# Side-chain swaps in a minibinder against a glutaredoxin domain

The target is a glutaredoxin domain-containing protein from Negativicutes.

Target sequence: MKKITVLYMDGCPYCRNAARAMDELEKAYSAYEAVPVEWIEETREGEKAQAFAKEYYYVPSMFVDGAKLYEAKPGESYEECKRCVEAVFQAAVD

Starting binder sequence: SDEARREFYEYQLERLVRRYLRAKRRGLPTKGTKRRMRRLLRHMAEVFEDPDELRDFVMALLAAAQ

In silico complex, binder last:
């Protein structure tokens, strides 16, 4: 089981949607709840975020084993976000 | 929708400007953030109907971030 790393910014509505999607998925599936998740706030934790700096453009972005598996995109619905976030959990679970 | 896409880009630009100004005040590297802002502005130019409106948004954002 692999760790999910989330790059985010405080106050971001798109980050809040992704967090809600993660919470709903974790409640629905105990296997997803078991996945370790690290949240890196890109401003306060700028040095940690720098390791990912060339790999993402928008927040939130989610990484597993150094690969970006999710990044917020313009016009994305909540349902699209949740589907993509589930794919990140599936990759993390093995 | 075009409105939802525009709002997304506006948020992300505001975010990047804040990061740029913070890094500049701290003497940290800014090249990567400037490149990202330039790329984003190209996308925003495709969504804003009036290029003067985009320019005014950017100028207002820079003024407010002081």
């Amino acid at each position: 089981m692999k760790k999910i790393t989330v790059l985010y910014m405080d106050g971001c509505p798109y980050c809040r949607n992704a967090a809600r999607a993660m919470d709903e998925l974790e409640k629905a599936y105990s296997a997803y709840e078991a996945v370790p998740v690290e949240w890196i706030e890109e401003t306060r934790e700028g040095e940690k975020a720098q390791a990912f700096a060339k790999e993402y453009y928008y927040v939130p972005s989610m990484f597993v084993d150094g690969a970006k598996l999710y990044e917020a995109k313009p016009g994305e619905s909540y349902e699209e976000c949740k589907r993509c976030v589930e794919a990140v959990f599936q990759a993390a679970v093995d | 929708s075009d409105e939802a896409r525009r709002e997304f880009y506006e948020y992300q630009l505001e975010r990047l400007v804040r990061r740029y100004l913070r890094a500049k005040r701290r003497g940290l590297p800014t090249k990567g953030t400037k490149r990202r802002m330039r790329r984003l502005l190209r996308h925003m130019a495709e969504v804003f109907e009036d290029p003067d409106e985009l320019r005014d948004f950017v100028m207002a954002l820079l003024a407010a971030a002081q």

All structures and effects described here come from computation, and none has been measured experimentally.

## The first helix

The first mutant swaps R to V at position 15 of the binder and is predicted to weaken binding. The arginine forms a salt bridge with target E42, hydrogen-bonds to the backbone of Y57 and rests against M9, Y58 and V59. Valine, short and nonpolar, reaches only M9 and V59. New hydrogen bonds elsewhere apparently fail to compensate, so the starting sequence remains the working design.

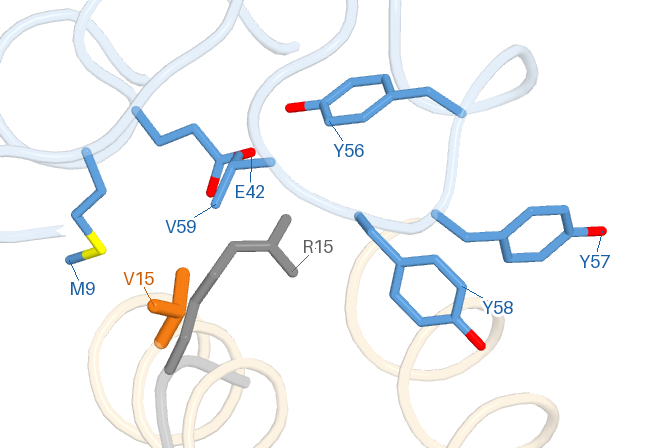
R to V at position 15, with the old side chain gray, the new one orange and target residues, including E42, Y57 and V59, blue. Only one of the repeated predictions is pictured each time, with dashes for its possible hydrogen bonds; some don't hold up in repeat predictions, and the text doesn't count them.

Combining E to N at position 7 with R to W at position 15 is also predicted to be deleterious. Binder residue 7 only grazes target Y14 in either form. Tryptophan keeps just the contact with target M9, and binder R19 loses its own salt bridge to target E42. Bulk seems a poor substitute for arginine's charged tip.

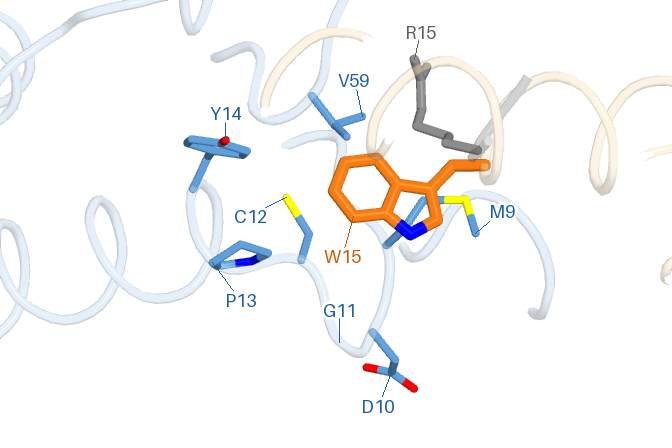
R to W at position 15, near target M9, C12 and V59.

A mutant with R to P at position 5 and F to W at position 8 is predicted to destabilize the complex. Tryptophan retains the phenylalanine's contacts with target Y14, Y58, A72, K73 and P74, adding a hydrogen bond to the K73 backbone. Binder residue 5 shifts from target P74 to G75. Proline may disturb the helix, or the larger ring may fit less well; the pair cannot distinguish these causes.

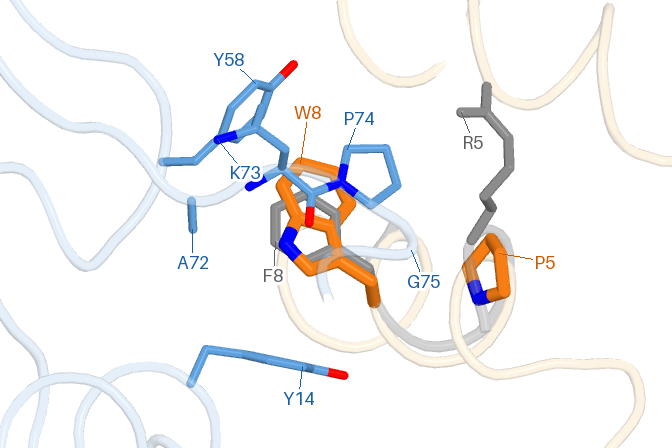
R to P at position 5 and F to W at position 8, with target Y14, K73, P74 and G75.

## The second helix and target A53 to Y58

Swapping Y to W at position 9 and R to M at position 36 is predicted to be neutral. Tryptophan touches target Y58 as well as P74. Methionine lies against target Y56 and Y57 but cannot donate the arginine's hydrogen bonds to the A53 and Y56 backbone, while binder R35 gains a bond to target Y57. Gains and losses may cancel, and neither swap is kept.

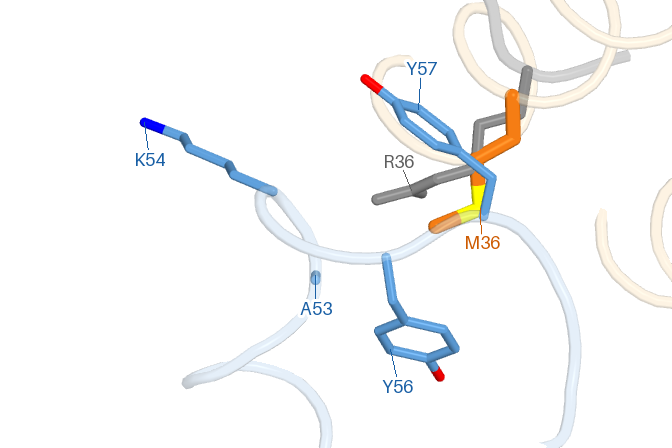
R to M at position 36, beside target A53, Y56 and Y57.

The pair E to A at position 7 and R to K at position 36 is predicted to strengthen binding, and both enter the working design. Lysine preserves the hydrogen bonds to the backbone of target A53 and Y56 and the contact with Y57, while alanine still only brushes target Y14. These unchanged contacts do not explain the gain, although alanine's preference for helices could contribute.

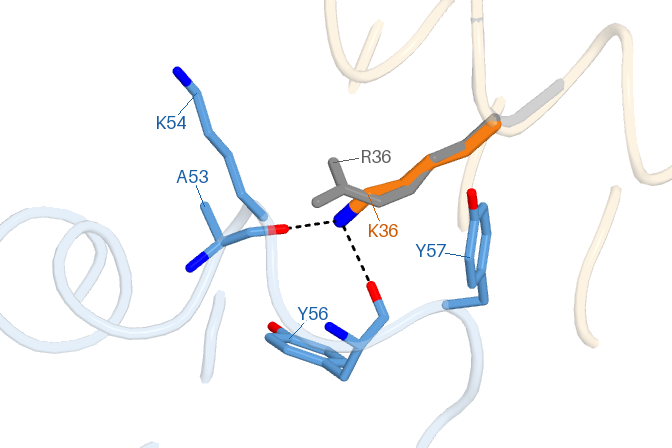
R to K at position 36, beside target A53, Y56 and Y57.

Next, G to E at position 32 with R to H at position 39 is predicted to stabilize the complex. Where glycine had no lasting contact, glutamate meets target A53 and K54, whose positive charge may suit it. Histidine takes over the arginine's contact with target Y57. Binder R19 and R35 gain hydrogen bonds to target T43 and the A53 backbone, respectively. Both swaps are carried forward, with their separate contributions unknown.

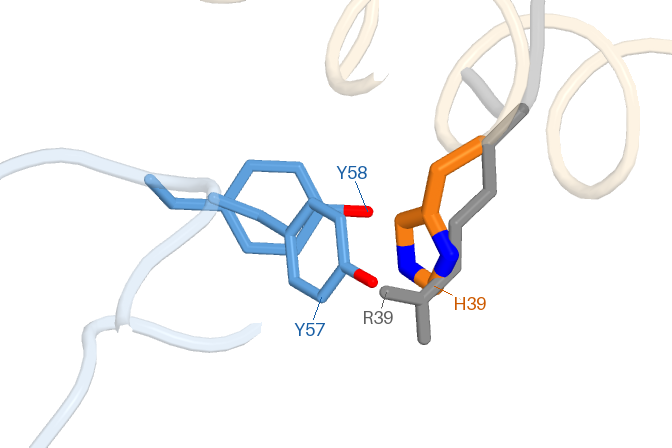
R to H at position 39, with target Y57 and Y58.

## The first helix along target Y14, V59 and E42

On this working design, Y to H at position 11 is predicted to leave binding about the same. Tyrosine covers target M9, C12, P13 and Y14, whereas the smaller histidine touches only C12 and Y14. Full coverage of this patch appears unnecessary, but the swap offers no advantage and is set aside.

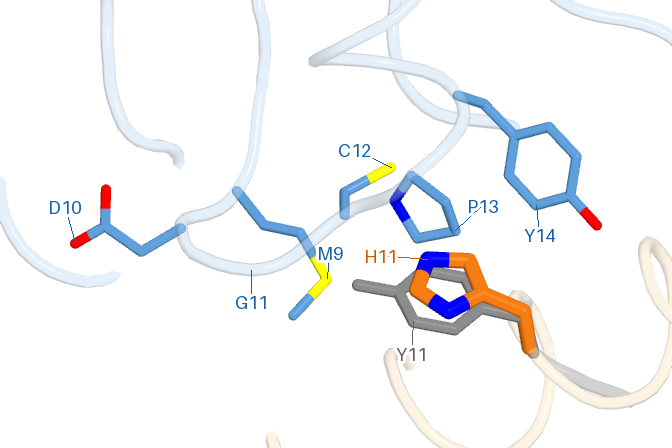
Y to H at position 11, facing target M9, C12, P13 and Y14.

The mutant carrying F to Y at position 8 and Q to V at position 12 is predicted to be strongly deleterious. It cannot be placed reliably on the target, so its contacts are unknown. In the working design, binder Q12 leans on target Y58 and hydrogen-bonds to the V59 backbone, a bond that valine's side chain cannot make. That loss is a plausible cause, though the added hydroxyl at position 8 may share the blame.

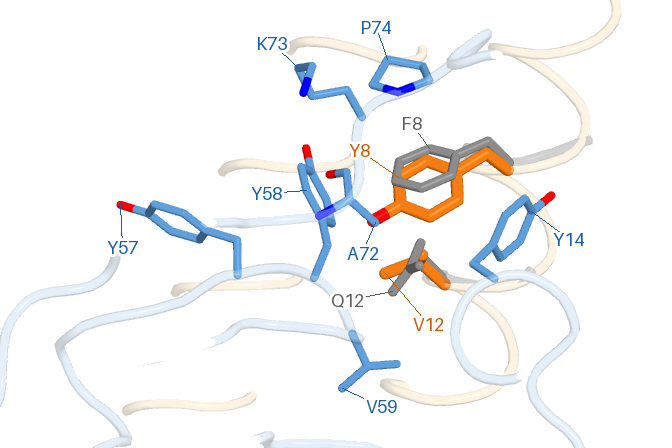
F to Y at position 8 and Q to V at position 12, overlaid on the earlier design's pose near target Y14, Y58 and V59.

Little change in stability is predicted for Y to F at position 11 with R to L at position 19. Phenylalanine keeps target C12, P13 and Y14 but lets go of M9. Leucine replaces the arginine's salt bridge and hydrogen bonds with packing against target M9, E42 and T43, which may be a roughly even trade. The working design stays as it is.

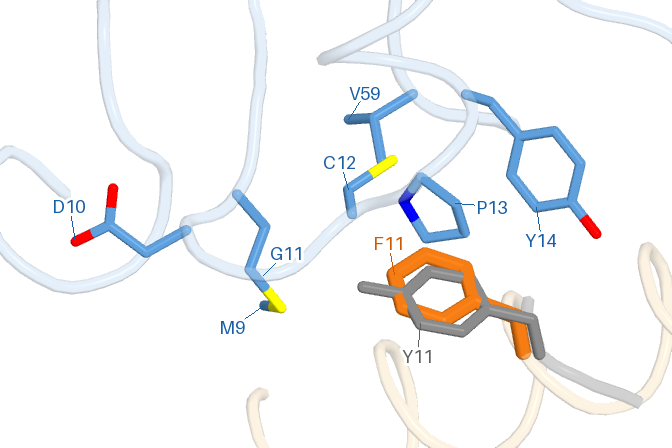
Y to F at position 11, facing target M9, C12, P13 and Y14.

Introducing Y to E at position 11 and K to Q at position 36 is predicted to weaken binding. Glutamate holds target P13 and Y14 but loses M9 and C12, and its charge probably suits this largely nonpolar patch poorly. Glutamine keeps the hydrogen bond to the backbone of target Y56 but not that of A53. Either swap could account for the decline.

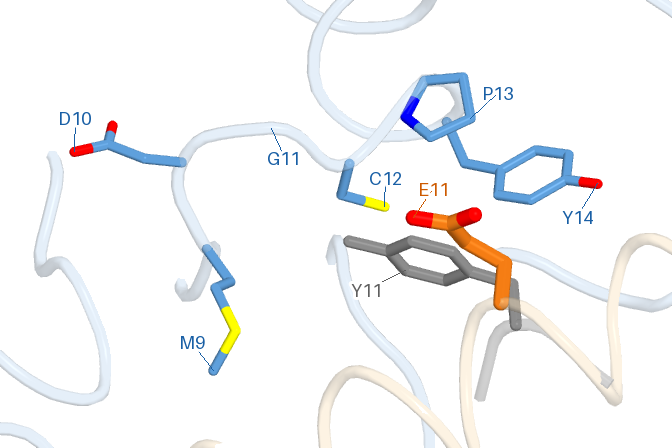
Y to E at position 11, facing target M9, C12, P13 and Y14.

By itself, R to M at position 19 is predicted to be neutral and is not adopted. Methionine gives up the polar bonds to target E42 and T43 and settles against M9 and E42. As with leucine, the salt bridge from this position appears replaceable by nonpolar contact.

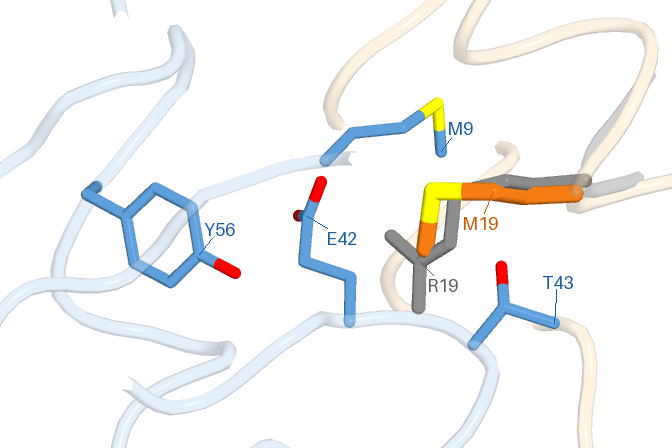
R to M at position 19, near target M9, E42 and T43.

## The second helix at target Y58

The swap L to A at position 40 is predicted to be beneficial and joins the working design. Alanine still touches target Y58, and binder H39 now both contacts that tyrosine and hydrogen-bonds to it, while binder R15 loses touch with it. The likely explanation is that trimming the leucine lets H39 and the target ring come together. A smaller side chain can thus help through its neighbors.

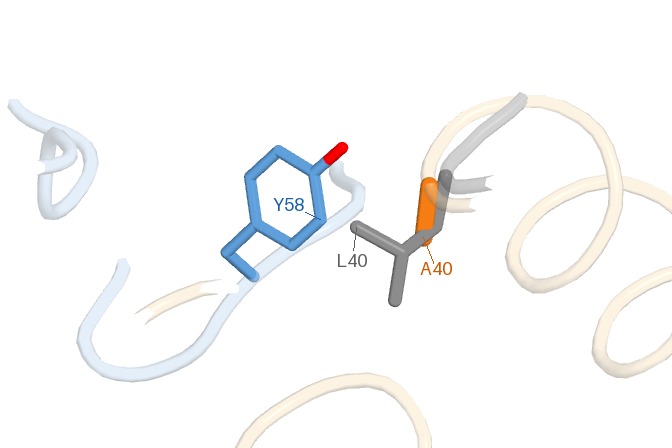
L to A at position 40, next to target Y58.

## Around target Y14 and P74

Together, Y to H at position 11 and A to K at position 23 are predicted to have little effect on binding. Histidine contacts target M9, C12 and Y14 but misses P13. Binder residue 23 makes no persistent contact as either alanine or lysine, so the added charge seems to find no partner.

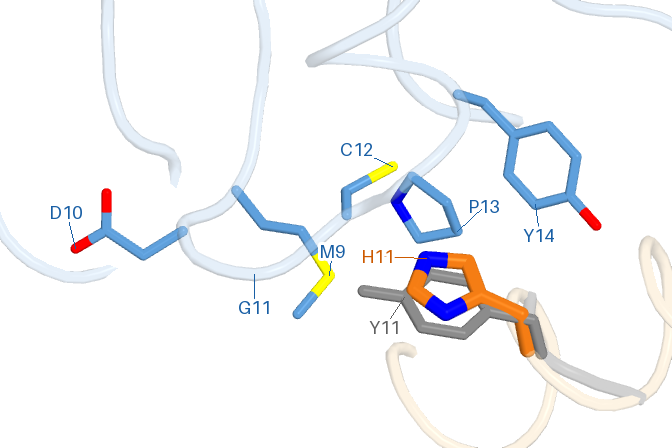
Y to H at position 11, with target M9 through Y14.

A neutral result is likewise predicted for R to K at position 5 with T to V at position 33. Lysine lies against target P74 as arginine did, probably because both offer a long hydrocarbon stem. Binder residue 33 has no stable contact before or after.

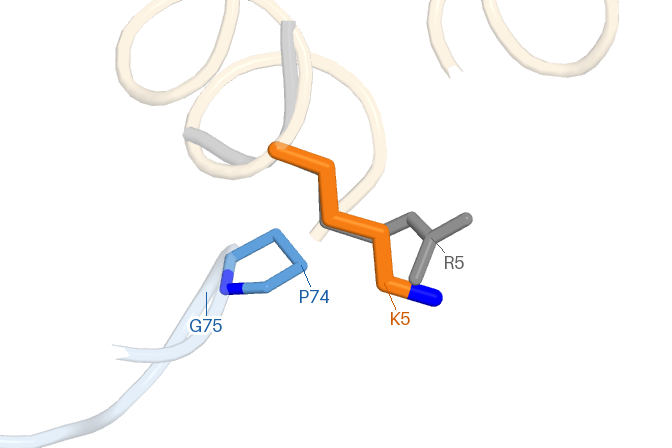
R to K at position 5, beside target P74 and G75.

Tested alone in the working design that now contains A40, Y to H at position 11 is again predicted to be neutral. The ring meets target M9, C12 and Y14, supporting the inference that the tyrosine's contact with P13 is dispensable.

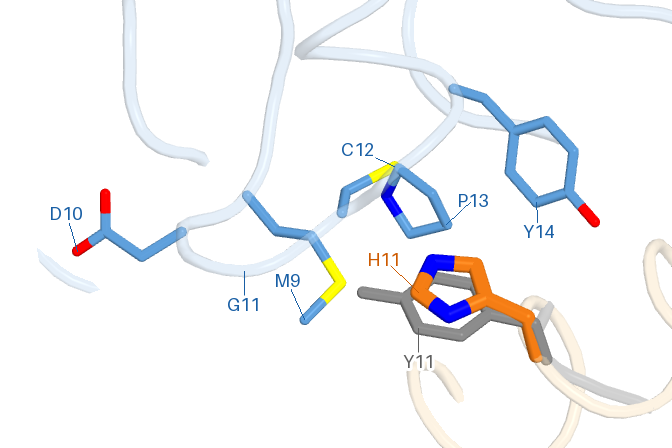
Y to H at position 11, near target M9, C12, P13 and Y14.

The double swap A to W at position 7 and Y to W at position 11 is predicted neither to stabilize nor to destabilize the complex. Binder W11 covers the same target residues as tyrosine, and W7, despite its size, only skims target Y14. The extra bulk finds no new partners, and none of these neutral mutants replaces the working design.

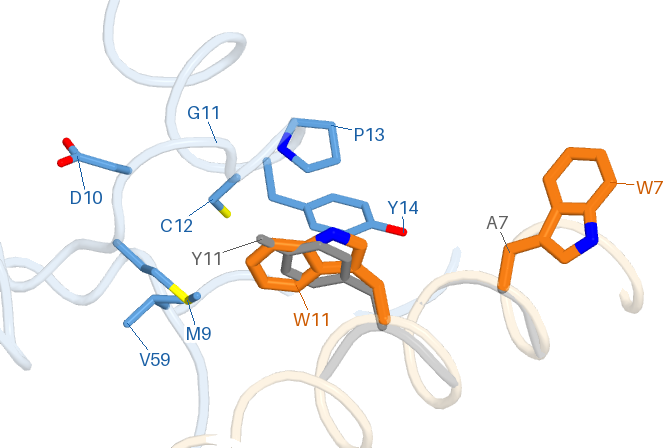
A to W at position 7 and Y to W at position 11, with target M9, P13 and Y14.

## The charged patches at target E42 and K54

Weaker binding is predicted for R to H at position 15 with E to D at position 32. Histidine touches target M9 and hydrogen-bonds to E42, but loses the salt bridge, the Y57 backbone bond and the V59 contact. Aspartate retains target A53 and K54 and adds a hydrogen bond to Q50. Given the earlier valine result, position 15 is the likelier cause, although this mutant does not isolate it.

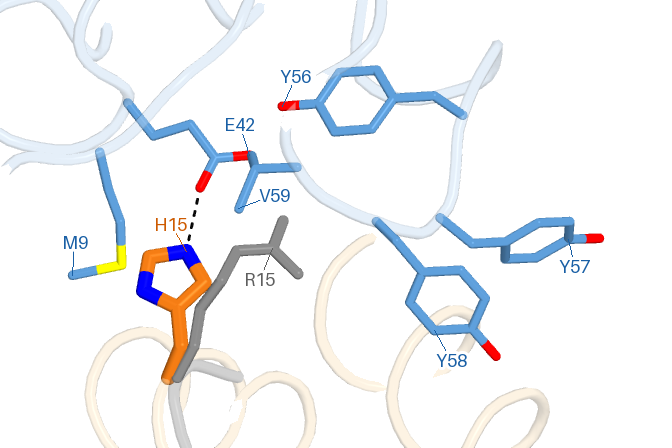
R to H at position 15, among target M9, E42, Y57 and V59.

Changing R to M at position 22 and E to S at position 32 is predicted to destabilize the complex. Methionine maintains the contact with target T43, but serine reaches only A53 and no longer K54. Binder R35 also loses its hydrogen bond to the target K54 backbone, and binder R19 its salt bridge to target E42. A looser hold around K54 may contribute, though the swap at position 22 cannot be excluded.

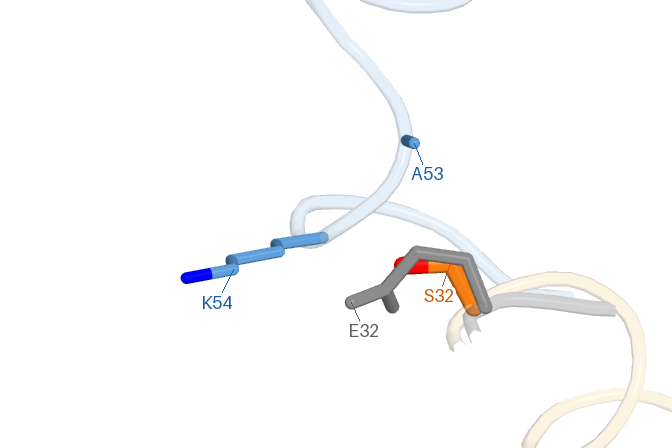
E to S at position 32, beside target A53 and K54.

## The pocket between target Y14 and P74

The mutant with F to Y at position 8 and Y to I at position 11 is predicted to be deleterious. Tyrosine keeps the phenylalanine's contacts and adds a hydrogen bond to the backbone of target A72. Isoleucine loses target M9 and C12, as glutamate did, which suggests that position 11 prefers a ring. Because binder Y8 can occupy the pocket here, the much larger drop seen earlier probably involves the loss of binder Q12.

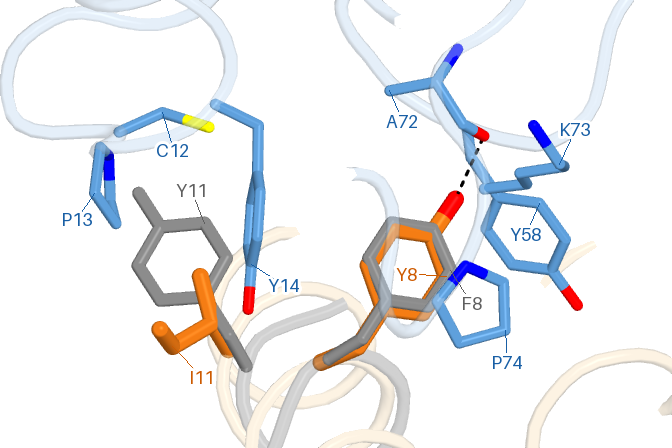
F to Y at position 8 and Y to I at position 11, with target C12, Y14, A72 and P74.

## The interface as a whole

The best design carries E to A at position 7, G to E at position 32, R to K at position 36, R to H at position 39 and L to A at position 40. It is predicted to form a far more stable complex than the starting binder, and its interface is modelled with confidence.

Final binder sequence: SDEARRAFYEYQLERLVRRYLRAKRRGLPTKETKRKMRHALRHMAEVFEDPDELRDFVMALLAAAQ

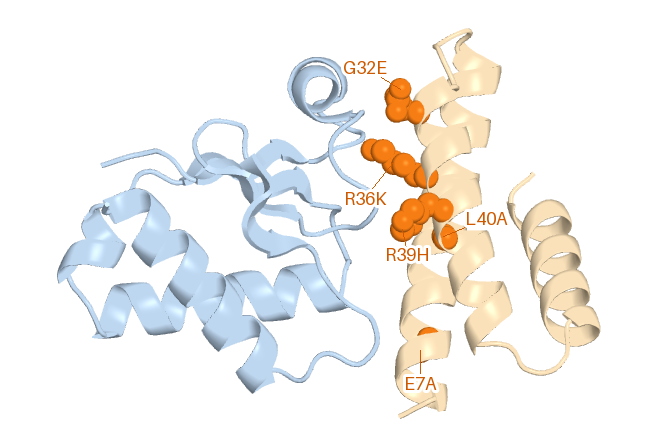
The final complex, with the target pale blue, the binder pale orange and side chains that differ from the start as orange spheres.

On the binder's first helix, the predictions favor arginine at position 15, bridging target E42 and the Y57 backbone. They also favor keeping phenylalanine at position 8, among target Y14, Y58 and P74, and glutamine at position 12, bonded to the target V59 backbone, although that evidence comes from paired swaps. Position 11 accepts any of the aromatic rings, and position 19 tolerates leucine or methionine in place of arginine.

On the second helix, the favored arrangement has glutamate at position 32 beside target K54, lysine at position 36 donating hydrogen bonds to the target backbone, and histidine at position 39 against target Y57 and Y58, with a small alanine at position 40 apparently leaving it room.

The predictions argue against replacing binder R15 and, less directly, against losing binder Q12, enlarging binder F8, or placing proline at position 5, a nonaromatic side chain at position 11 or serine at position 32. Added bulk or charge at the binder's peripheral positions 7 and 23 brings no predicted benefit.